A surface that mixes charged side chains, exposed backbone and nonpolar patches poses an awkward chemical problem: a binder has to cover the greasy parts while replacing the hydrogen bonds to water that buried polar groups give up. Here the surface belonged to orotidine 5'-phosphate decarboxylase, an enzyme of pyrimidine biosynthesis, from Baumannia cicadellinicola subsp. Homalodisca coagulata.

The target sequence was: MTYDVLSAIASPIIVALDYTNISKALAFVDLISPLYCRLKIGKIMFTRFGPELIIKLQQRGFDIFLDLKYHDIPNTVAGAVSAAADLGVWMISLHAIGGEKMMAAACNALSNFGLGVPKLIAVTVLTSLSDEDLQIIGIPSTASDFAIRLAILAKNCGLDGVVCSAQEAEHIKNICGHHFTIVTPGIRLATDELGDQCRIMTVHQAQQAGVNYMVIGRPITQATKPNCRLVEILNSLKITANSVALSSN

The starting design, a 64-residue helical minibinder, was: MSERFLKASDIAHALIVRNLFESADEEIREKFFKMSREEQEEFLIKNYPRARIVFEYYRELGLD

Co-folded model of the target and the binder:
């Protein structure tokens, strides 16, 4: 059977980069294939290196999640989203708590972009915030319930999806629909001392919950062979599918 | 090295095509798959801001 491997790969992996030196960041991405992952650039690297870093990574074929979590008055966020789209990024984040007017303005900023429009993703509740932290800032809700409420608001405003924990992913999928994109940060190998199987099970749990994209940082960036680690993760996610022999000479 | 560059240019094409299908309607996808590889690349360059840059980068690796 002849099969175009390049057209078949639909990697859910987003590698989070967190370097203070652009040469080290570029040296790392040269070790991995843009086919096996996309990249996330957050506030730290964007503040240090700006749009030039994004251009250099996109030249190498990587899709970029520009994870700046825009949170401002509606006109400012619309302008920021438009600027990010002009940069050619694949995915842009904003804070759902910025409200309906802000999110609607962001969506409208992209309405005339055409083919290749970036995905617009709302961050719900930062993983660092506990139920108590929410109560302290005046939100009388659990983190889980508030994340679901924010996801529904984001969907109703026309966003493509949300960033949420794996714990909320299945419930948000059921409410917001199968096509609503779920991005889950902080995928970790929580129990390394139990053996290598724990890493596979954590990634499988996210997949089973309906997570579309998994943000993974140091388990990839600090791996001895990061491209091999990516292949191992991708293979584990396809173990339950019919394996088609990918013949190559 | 040559296997990497050949595979990398196919990778670049597939990645840009994947982004097209995440955002394009069904009619555009059907027309695109009926195009030749050369027609597909021309379509991508015309319609995606970074497609030309990605194709040029991989071309330089194969030519240099």
């Amino acid at each position: 059977m002849t099969y175009d491997v390049l057209s078949a790969i639909a990697s859910p992996i987003i590698v989070a980069l967190d370097y203070t030196n652009i040469s080290k960041a570029l040296a790392f991405v040269d070790l991995i294939s843009p086919l096996y992952c996309r990249l996330k650039i957050g506030k730290i690297m964007f503040t240090r290196f700006g749009p030039e870093l994004i251009i250099k990574l996109q030249q190498r074929g990587f899709d970029i999640f520009l994870d700046l979590k825009y949170h401002d008055i509606p006109n400012t966020v619309a302008g920021a989203v438009s600027a990010a789209a002009d940069l050619g990024v694949w995915m842009i984040s904003l804070h759902a708590i910025g409200g309906e007017k802000m999110m609607a303005a962001a969506c409208n900023a992209l309405s005339n972009f055409g083919l290749g429009v970036p995905k617009l993703i709302a961050v719900t509740v930062l993983t660092s915030l506990s139920d108590e932290d929410l109560q302290i800032i005046g939100i009388p809700s659990t983190a889980s319930d508030f994340a679901i409420r924010l996801a529904i608001l984001a969907k109703n405003c026309g966003l493509d999806g949300v960033v949420c924990s794996a714990q909320e992913a299945e419930h948000i999928k059921n409410i917001c629909g199968h096509h609503f994109t779920i991005v889950t940060p902080g995928i970790r190998l929580a129990t390394d001392e139990l053996g290598d199987q724990c890493r596979i099970m954590t990634v499988h749990q996210a997949q089973q919950a309906g997570v579309n994209y998994m943000v993974i940082g140091r388990p990839i960036t600090q791996a001895t062979k990061p491209n091999c680690r990516l292949v191992e993760i991708l293979n584990s996610l396809k173990i339950t599918a019919n394996s088609v022999a990918l013949s190559s000479n | 090295m040559s296997e990497r560059f050949l595979k990398a240019s196919d990778i670049a094409h597939a990645l840009i095509v994947r982004n097209l299908f995440e955002s394009a309607d069904e009619e555009i996808r059907e027309k695109f798959f009926k195009m030749s590889r050369e027609e597909q690349e021309e379509f991508l360059i015309k319609n995606y801001p970074r497609a030309r840059i990605v194709f040029e980068y991989y071309r330089e690796l194969g030519l240099d």

All structures and binding outcomes here were predicted by computation, and none was measured. Each mutant was made from the baseline, meaning the best design up to that point, and compared with it. Substitutions were always in the binder.

In the model, tyrosine in place of Arg18 (helix 1) and glutamate in place of Arg50 (helix 4) rendered the binder less sticky toward the target. Neither the starting design nor this mutant could be placed reliably on the target, so no contacts explained the difference. Both arginines stayed.

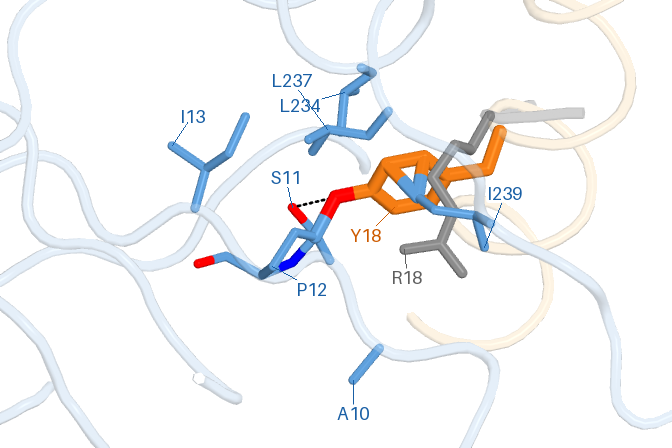
Tyrosine in place of Arg18, with the old binder laid onto the new pose, the old side chain gray, the new one orange, and target residues including Ala10, Pro12 and Leu234 blue. Dashes in these pictures mark polar contacts in a single prediction; the discussion ignores those that don't recur across predictions.

Lysine in place of Pro49, in a loop, with aspartate in place of Ile53, on helix 4, probably improved binding, going by the prediction. The binder now took a defined position, although Lys49 only grazed target Asp86 and Asp53 only grazed target Gln59. Such light contact explained little, and the gain could not be assigned to either substitution. Both were carried forward.

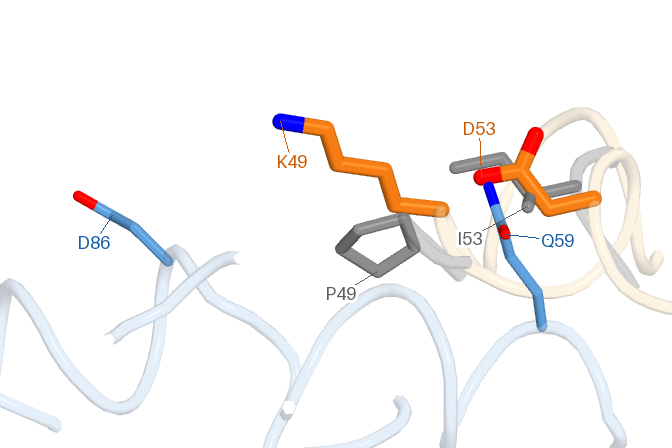
Lysine in place of Pro49 and aspartate in place of Ile53, with target Gln59 and Asp86.

With glycine in place of Ala14 (helix 1) and tryptophan in place of Arg50, the predicted association was weaker than in the baseline. Ala14 had rested against target Tyr3. Arg50 had formed a salt bridge with target Asp63 and hydrogen bonds to the backbone of target Gln58 and Phe62, a combination that a neutral indole cannot reproduce. The mutant had no reliable placement, though glycine's tendency to loosen helices may have shared the blame.

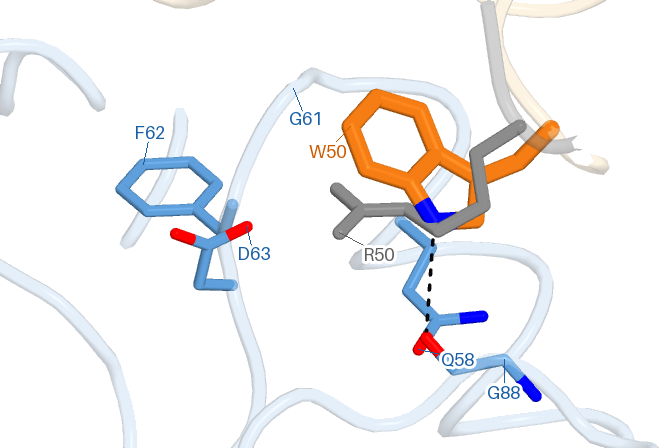
Tryptophan in place of Arg50, with target Gln58, Phe62, Asp63 and Gly88.

Glutamate in place of Ala14, together with leucine in place of Phe32 (helix 2), was expected to weaken binding. The binding geometry again became uncertain. A carboxylate may have been unwelcome where alanine had met target Tyr3, while Phe32, which had no consistent target partner, may have supported the binder's own fold.

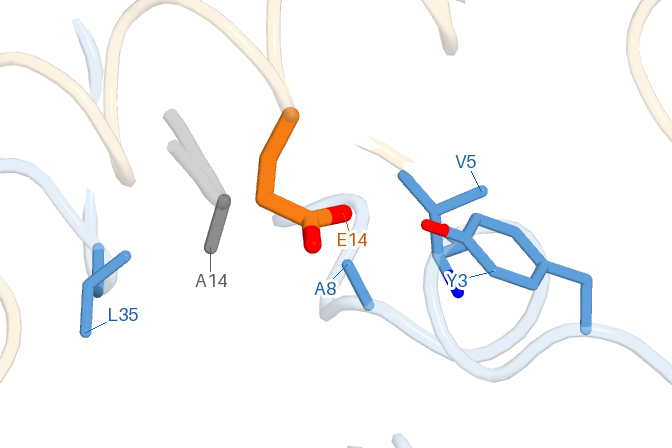
Glutamate in place of Ala14, with target Tyr3, Val5, Ala8 and Leu35.

For the mutant with glycine in place of Leu15 (helix 1) and phenylalanine in place of Tyr57 (helix 4), computed binding strength shrank sharply. Leu15 had covered target Pro34, Leu35 and Gly61, and Tyr57 had lain against target Gln59 and Arg60. No dependable arrangement remained. Removing a whole leucine side chain was chemically more drastic than removing a hydroxyl, but the two effects were not separated.

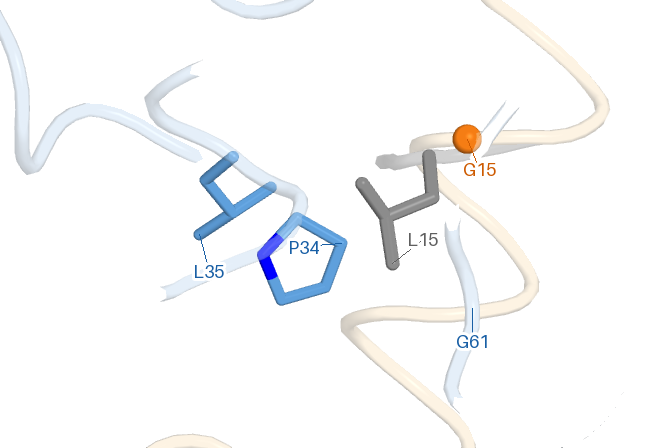
Glycine in place of Leu15, with target Pro34, Leu35 and Gly61.

Arginine in place of Asn19, on helix 1, rendered the modelled binder far stickier. Asparagine had hydrogen-bonded to target Asp63. Arginine instead lay against target Asp63 and Trp90 and donated hydrogen bonds to the backbone of target Gly88, Val89 and Gly116, its length and broad guanidinium group apparently suiting those loop carbonyls. The binder also shifted: its Asn47 reached target Leu115, and its Arg50 reached target Ile55 and traded the backbone of target Gln58 for that of Leu87. Binder His13 and Tyr48 left target Tyr3 and Gly116, respectively. This single substitution gave the new baseline.

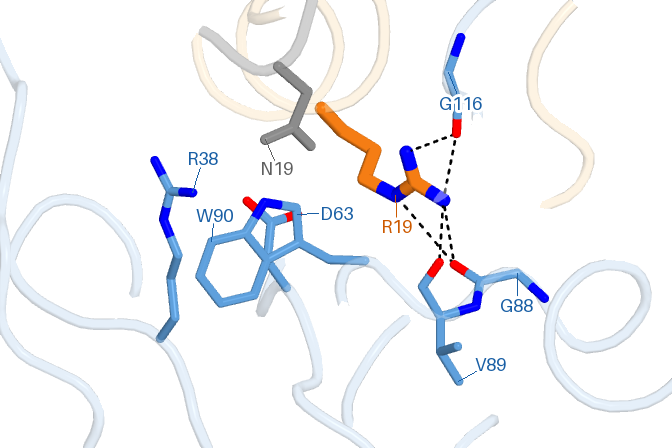
Arginine in place of Asn19, with target Asp63, Gly88, Val89, Trp90 and Gly116.

Tyrosine in place of Ala24, in a loop, and serine in place of Phe33, on helix 2, probably impaired binding, according to the model. Ala24 had just brushed target Leu115, as Phe33 had target Asp4, and neither replacement held a lasting contact. Binder Arg50 also came away from target Ile55. These small changes did not clearly account for the decline.

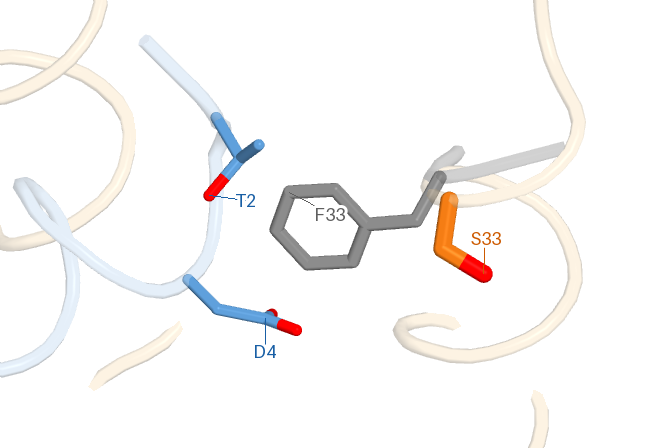
Serine in place of Phe33, with target Thr2 and Asp4.

In the mutant with isoleucine in place of Leu15 and asparagine in place of Gln40 (helix 3), the predicted hold on the target was far weaker than in the baseline. Ile15 kept target Pro34 and Gly61 but lost Leu35, while binder position 40 had no regular contact before or after. Binder Asp53 lost its packing against target Gln59, and new contacts, including a salt bridge from binder Arg19 to target Asp63, did not compensate. Isoleucine branches closer to the backbone than leucine, so this patch may have required a particular shape as well as a nonpolar side chain.

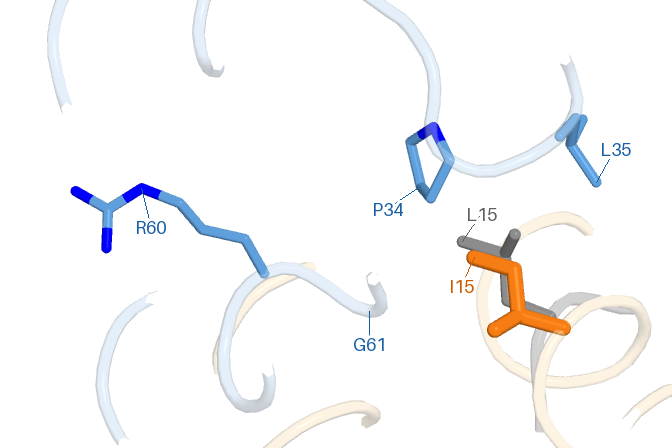
Isoleucine in place of Leu15, with target Pro34, Leu35, Arg60 and Gly61.

Lysine in place of Arg18 and glutamine in place of Glu22, both on helix 1, were expected to reduce binding. Lys18 preserved the salt bridge to target Asp63 and still sat near the positive target Arg38, but lost the hydrogen bond to the backbone of target Pro34. Gln22 kept a hydrogen bond to target Trp90 while giving up the salt bridge to target Arg38 and contacts with target Tyr213 and Lys119. Each seemingly conservative substitution thus retained only part of the original chemistry.

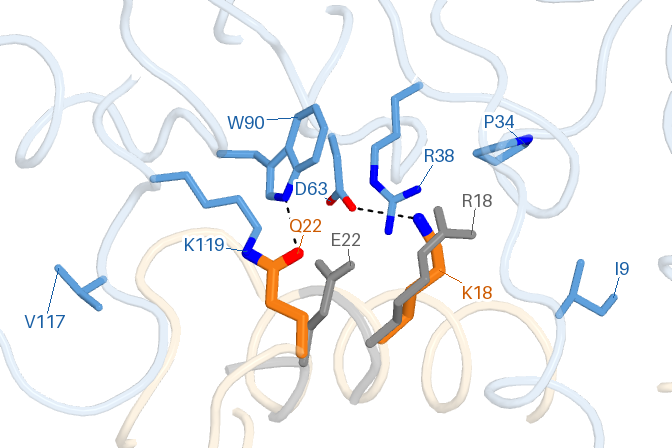
Lysine in place of Arg18 and glutamine in place of Glu22, with target Pro34, Arg38, Asp63 and Trp90.

With proline in place of Ala8, on helix 1, predicted binding strength persisted at about the same level. Neither residue engaged the target consistently, and a new contact between binder Leu6 and target Val244 brought no evident benefit. Proline usually disrupts helices, but may have been tolerated because it preceded the main binding stretch. The baseline kept alanine.

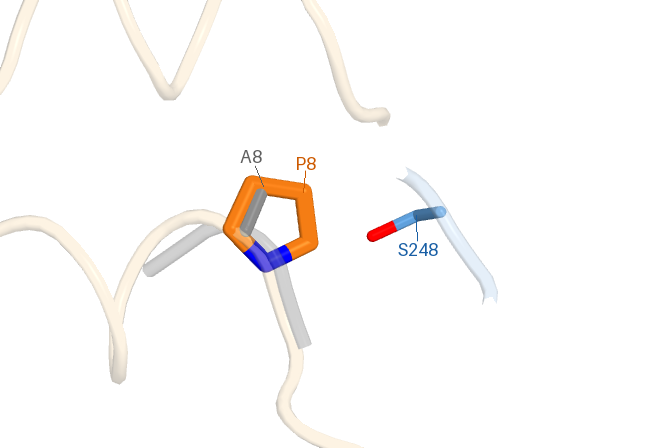
Proline in place of Ala8, with target Ser248.

Isoleucine in place of Glu22 left the binder less sticky in the prediction. It leaned on target Trp90 but could form neither the salt bridge to target Arg38 nor glutamate's hydrogen bonds. Binder Arg18 gained some packing, while binder Arg50 lost its hydrogen bond to target Leu87. Both mutants with a neutral residue at position 22 fell behind, suggesting that pairing with target Arg38 outweighed repulsion from the nearby target Asp63.

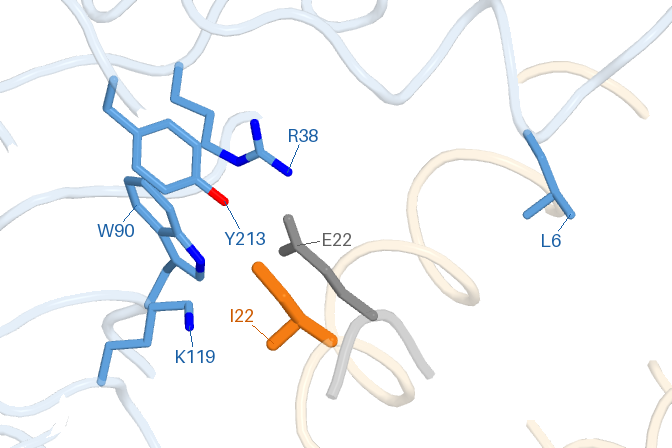
Isoleucine in place of Glu22, with target Arg38, Trp90, Lys119 and Tyr213.

Glutamine in place of both Asp53 and Tyr58, on helix 4, probably impaired binding severely, as modelled. Asp53 had hydrogen-bonded to and nestled against target Gln59, which Gln53 hardly met, and binder Lys49 lost a hydrogen bond to the backbone of target Asp86. Gln58 preserved tyrosine's hydrogen bond to the backbone of target Arg60. The contacts pointed toward position 53, although losing the aromatic ring could also have mattered.

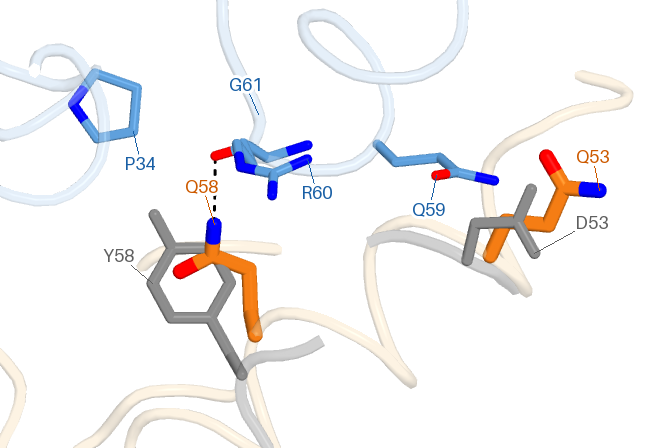
Glutamine in place of both Tyr58 and Asp53, with target Pro34, Gln59, Arg60 and Gly61.

With lysine in place of Phe21 (helix 1) and glutamine in place of Met35, in a loop, the computed association was far weaker than in the baseline. Phe21 had pressed against target Leu115, whereas Met35 had no stable target contact. The mutant could not be positioned with confidence, plausibly because a charged side chain was a poor partner for that leucine.

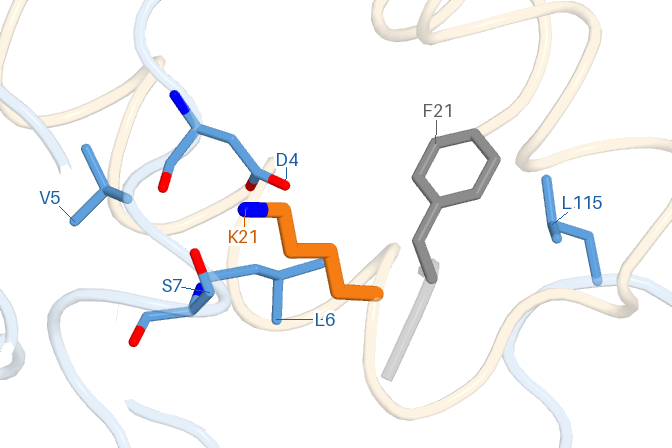
Lysine in place of Phe21, with the mutant laid onto the earlier design's pose and target Val5, Leu6 and Leu115 shown.

Asparagine in place of Arg18 and isoleucine in place of Arg19 were expected to weaken binding greatly. The short Asn18 only skimmed target Ala8, Ala10, Arg38 and Asp63, losing the salt bridge and the backbone hydrogen bond. Ile19, with no side-chain donor, scarcely reached target Gly116. The binder shifted and its Arg50 paired with target Asp63, which evidently did not make up for the missing arginines.

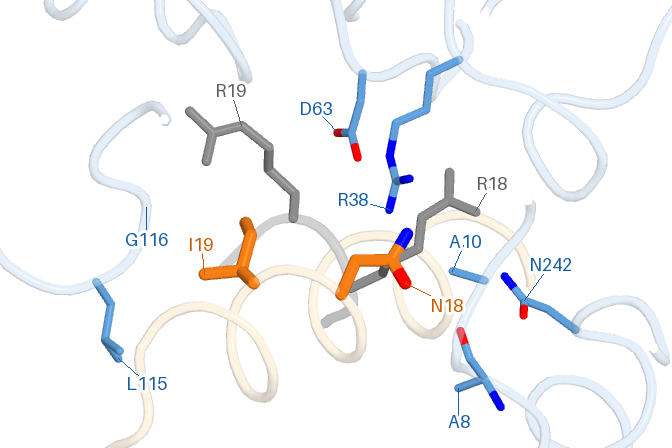
Asparagine in place of Arg18 and isoleucine in place of Arg19, with target Ala8, Ala10, Arg38, Asp63 and Gly116.

For the mutant with leucine in place of the N-terminal Met1 and tyrosine in place of Arg19, predicted binding strength fell steeply. Tyr19 lay against target Leu115 and Gly116 and kept the backbone hydrogen bond to the latter, but lost those to target Gly88 and Val89. The binder moved, its Leu1 and Ser2 meeting target Tyr36 and its Glu22 losing hydrogen bonds. A lone hydroxyl seemed unable to span the carbonyls that arginine had linked.

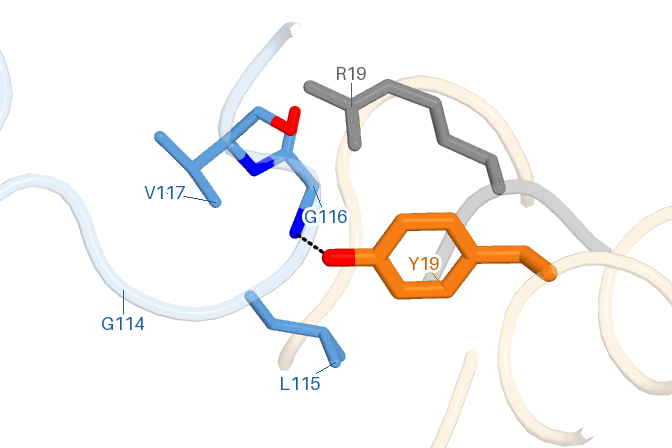
Tyrosine in place of Arg19, with the old binder laid onto the new pose and target Gly114, Leu115, Gly116 and Val117 shown.

Leucine in place of both Ala14 and Phe21 made the modelled binder stickier toward the target. Ala14 had no persistent contact in this baseline, whereas Leu14 reached target Val5, and Leu21 kept phenylalanine's contact with target Leu115. Binder Arg18 added packing and a backbone hydrogen bond at target Ile9, and binder Ile28 joined in on target Leu115, although binder Glu22 lost its hydrogen bonds to target Trp90 and Tyr213. Wider nonpolar coverage may have explained the gain, but neither leucine was tested alone. Both were kept.

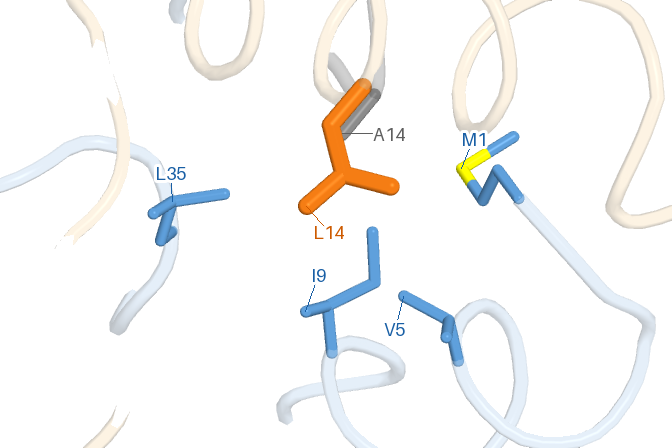
Leucine in place of Ala14, with target Met1, Val5, Ile9 and Leu35.

The best design overall combined Leu14, Arg19, Leu21, Lys49 and Asp53. It had a confidently modelled interface and was predicted to bind far better than the start.

Its sequence was: MSERFLKASDIAHLLIVRRLLESADEEIREKFFKMSREEQEEFLIKNYKRARDVFEYYRELGLD

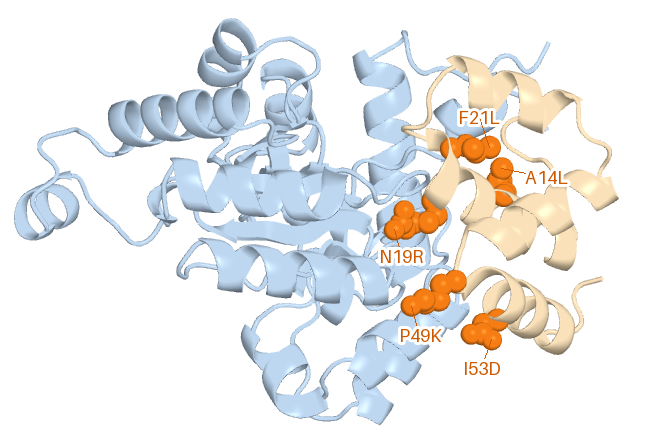
The whole final complex, with the target pale blue, the binder pale orange and side chains that differ from the start as orange spheres.

The predictions favored a binder that met this target mainly through helices 1 and 4. The clearest preference was for arginine at binder position 19, donating hydrogen bonds to the backbone of target Gly88, Val89 and Gly116. Beside it, they favored arginine at 18 and glutamate at 22, complementing target Asp63 and Arg38, respectively. Around this polar center they favored nonpolar side chains: leucine at 15 against target Pro34, Leu35 and Gly61, leucine at 14 against target Val5, and leucine at 21 against target Leu115. In and just before helix 4, the preferred set was polar, with binder Lys49, Arg50 and Tyr58 bonding to target backbone and binder Asp53 to target Gln59.

The things to avoid, inferred mostly from paired substitutions, were replacing the arginines at binder positions 18, 19 or 50, neutralizing the acids at 22 or 53, putting glutamate at 14 or lysine at 21, and using glycine at 14 or 15. Even close relatives, such as isoleucine at 15 or lysine at 18, did not reproduce the contacts that the predictions favored.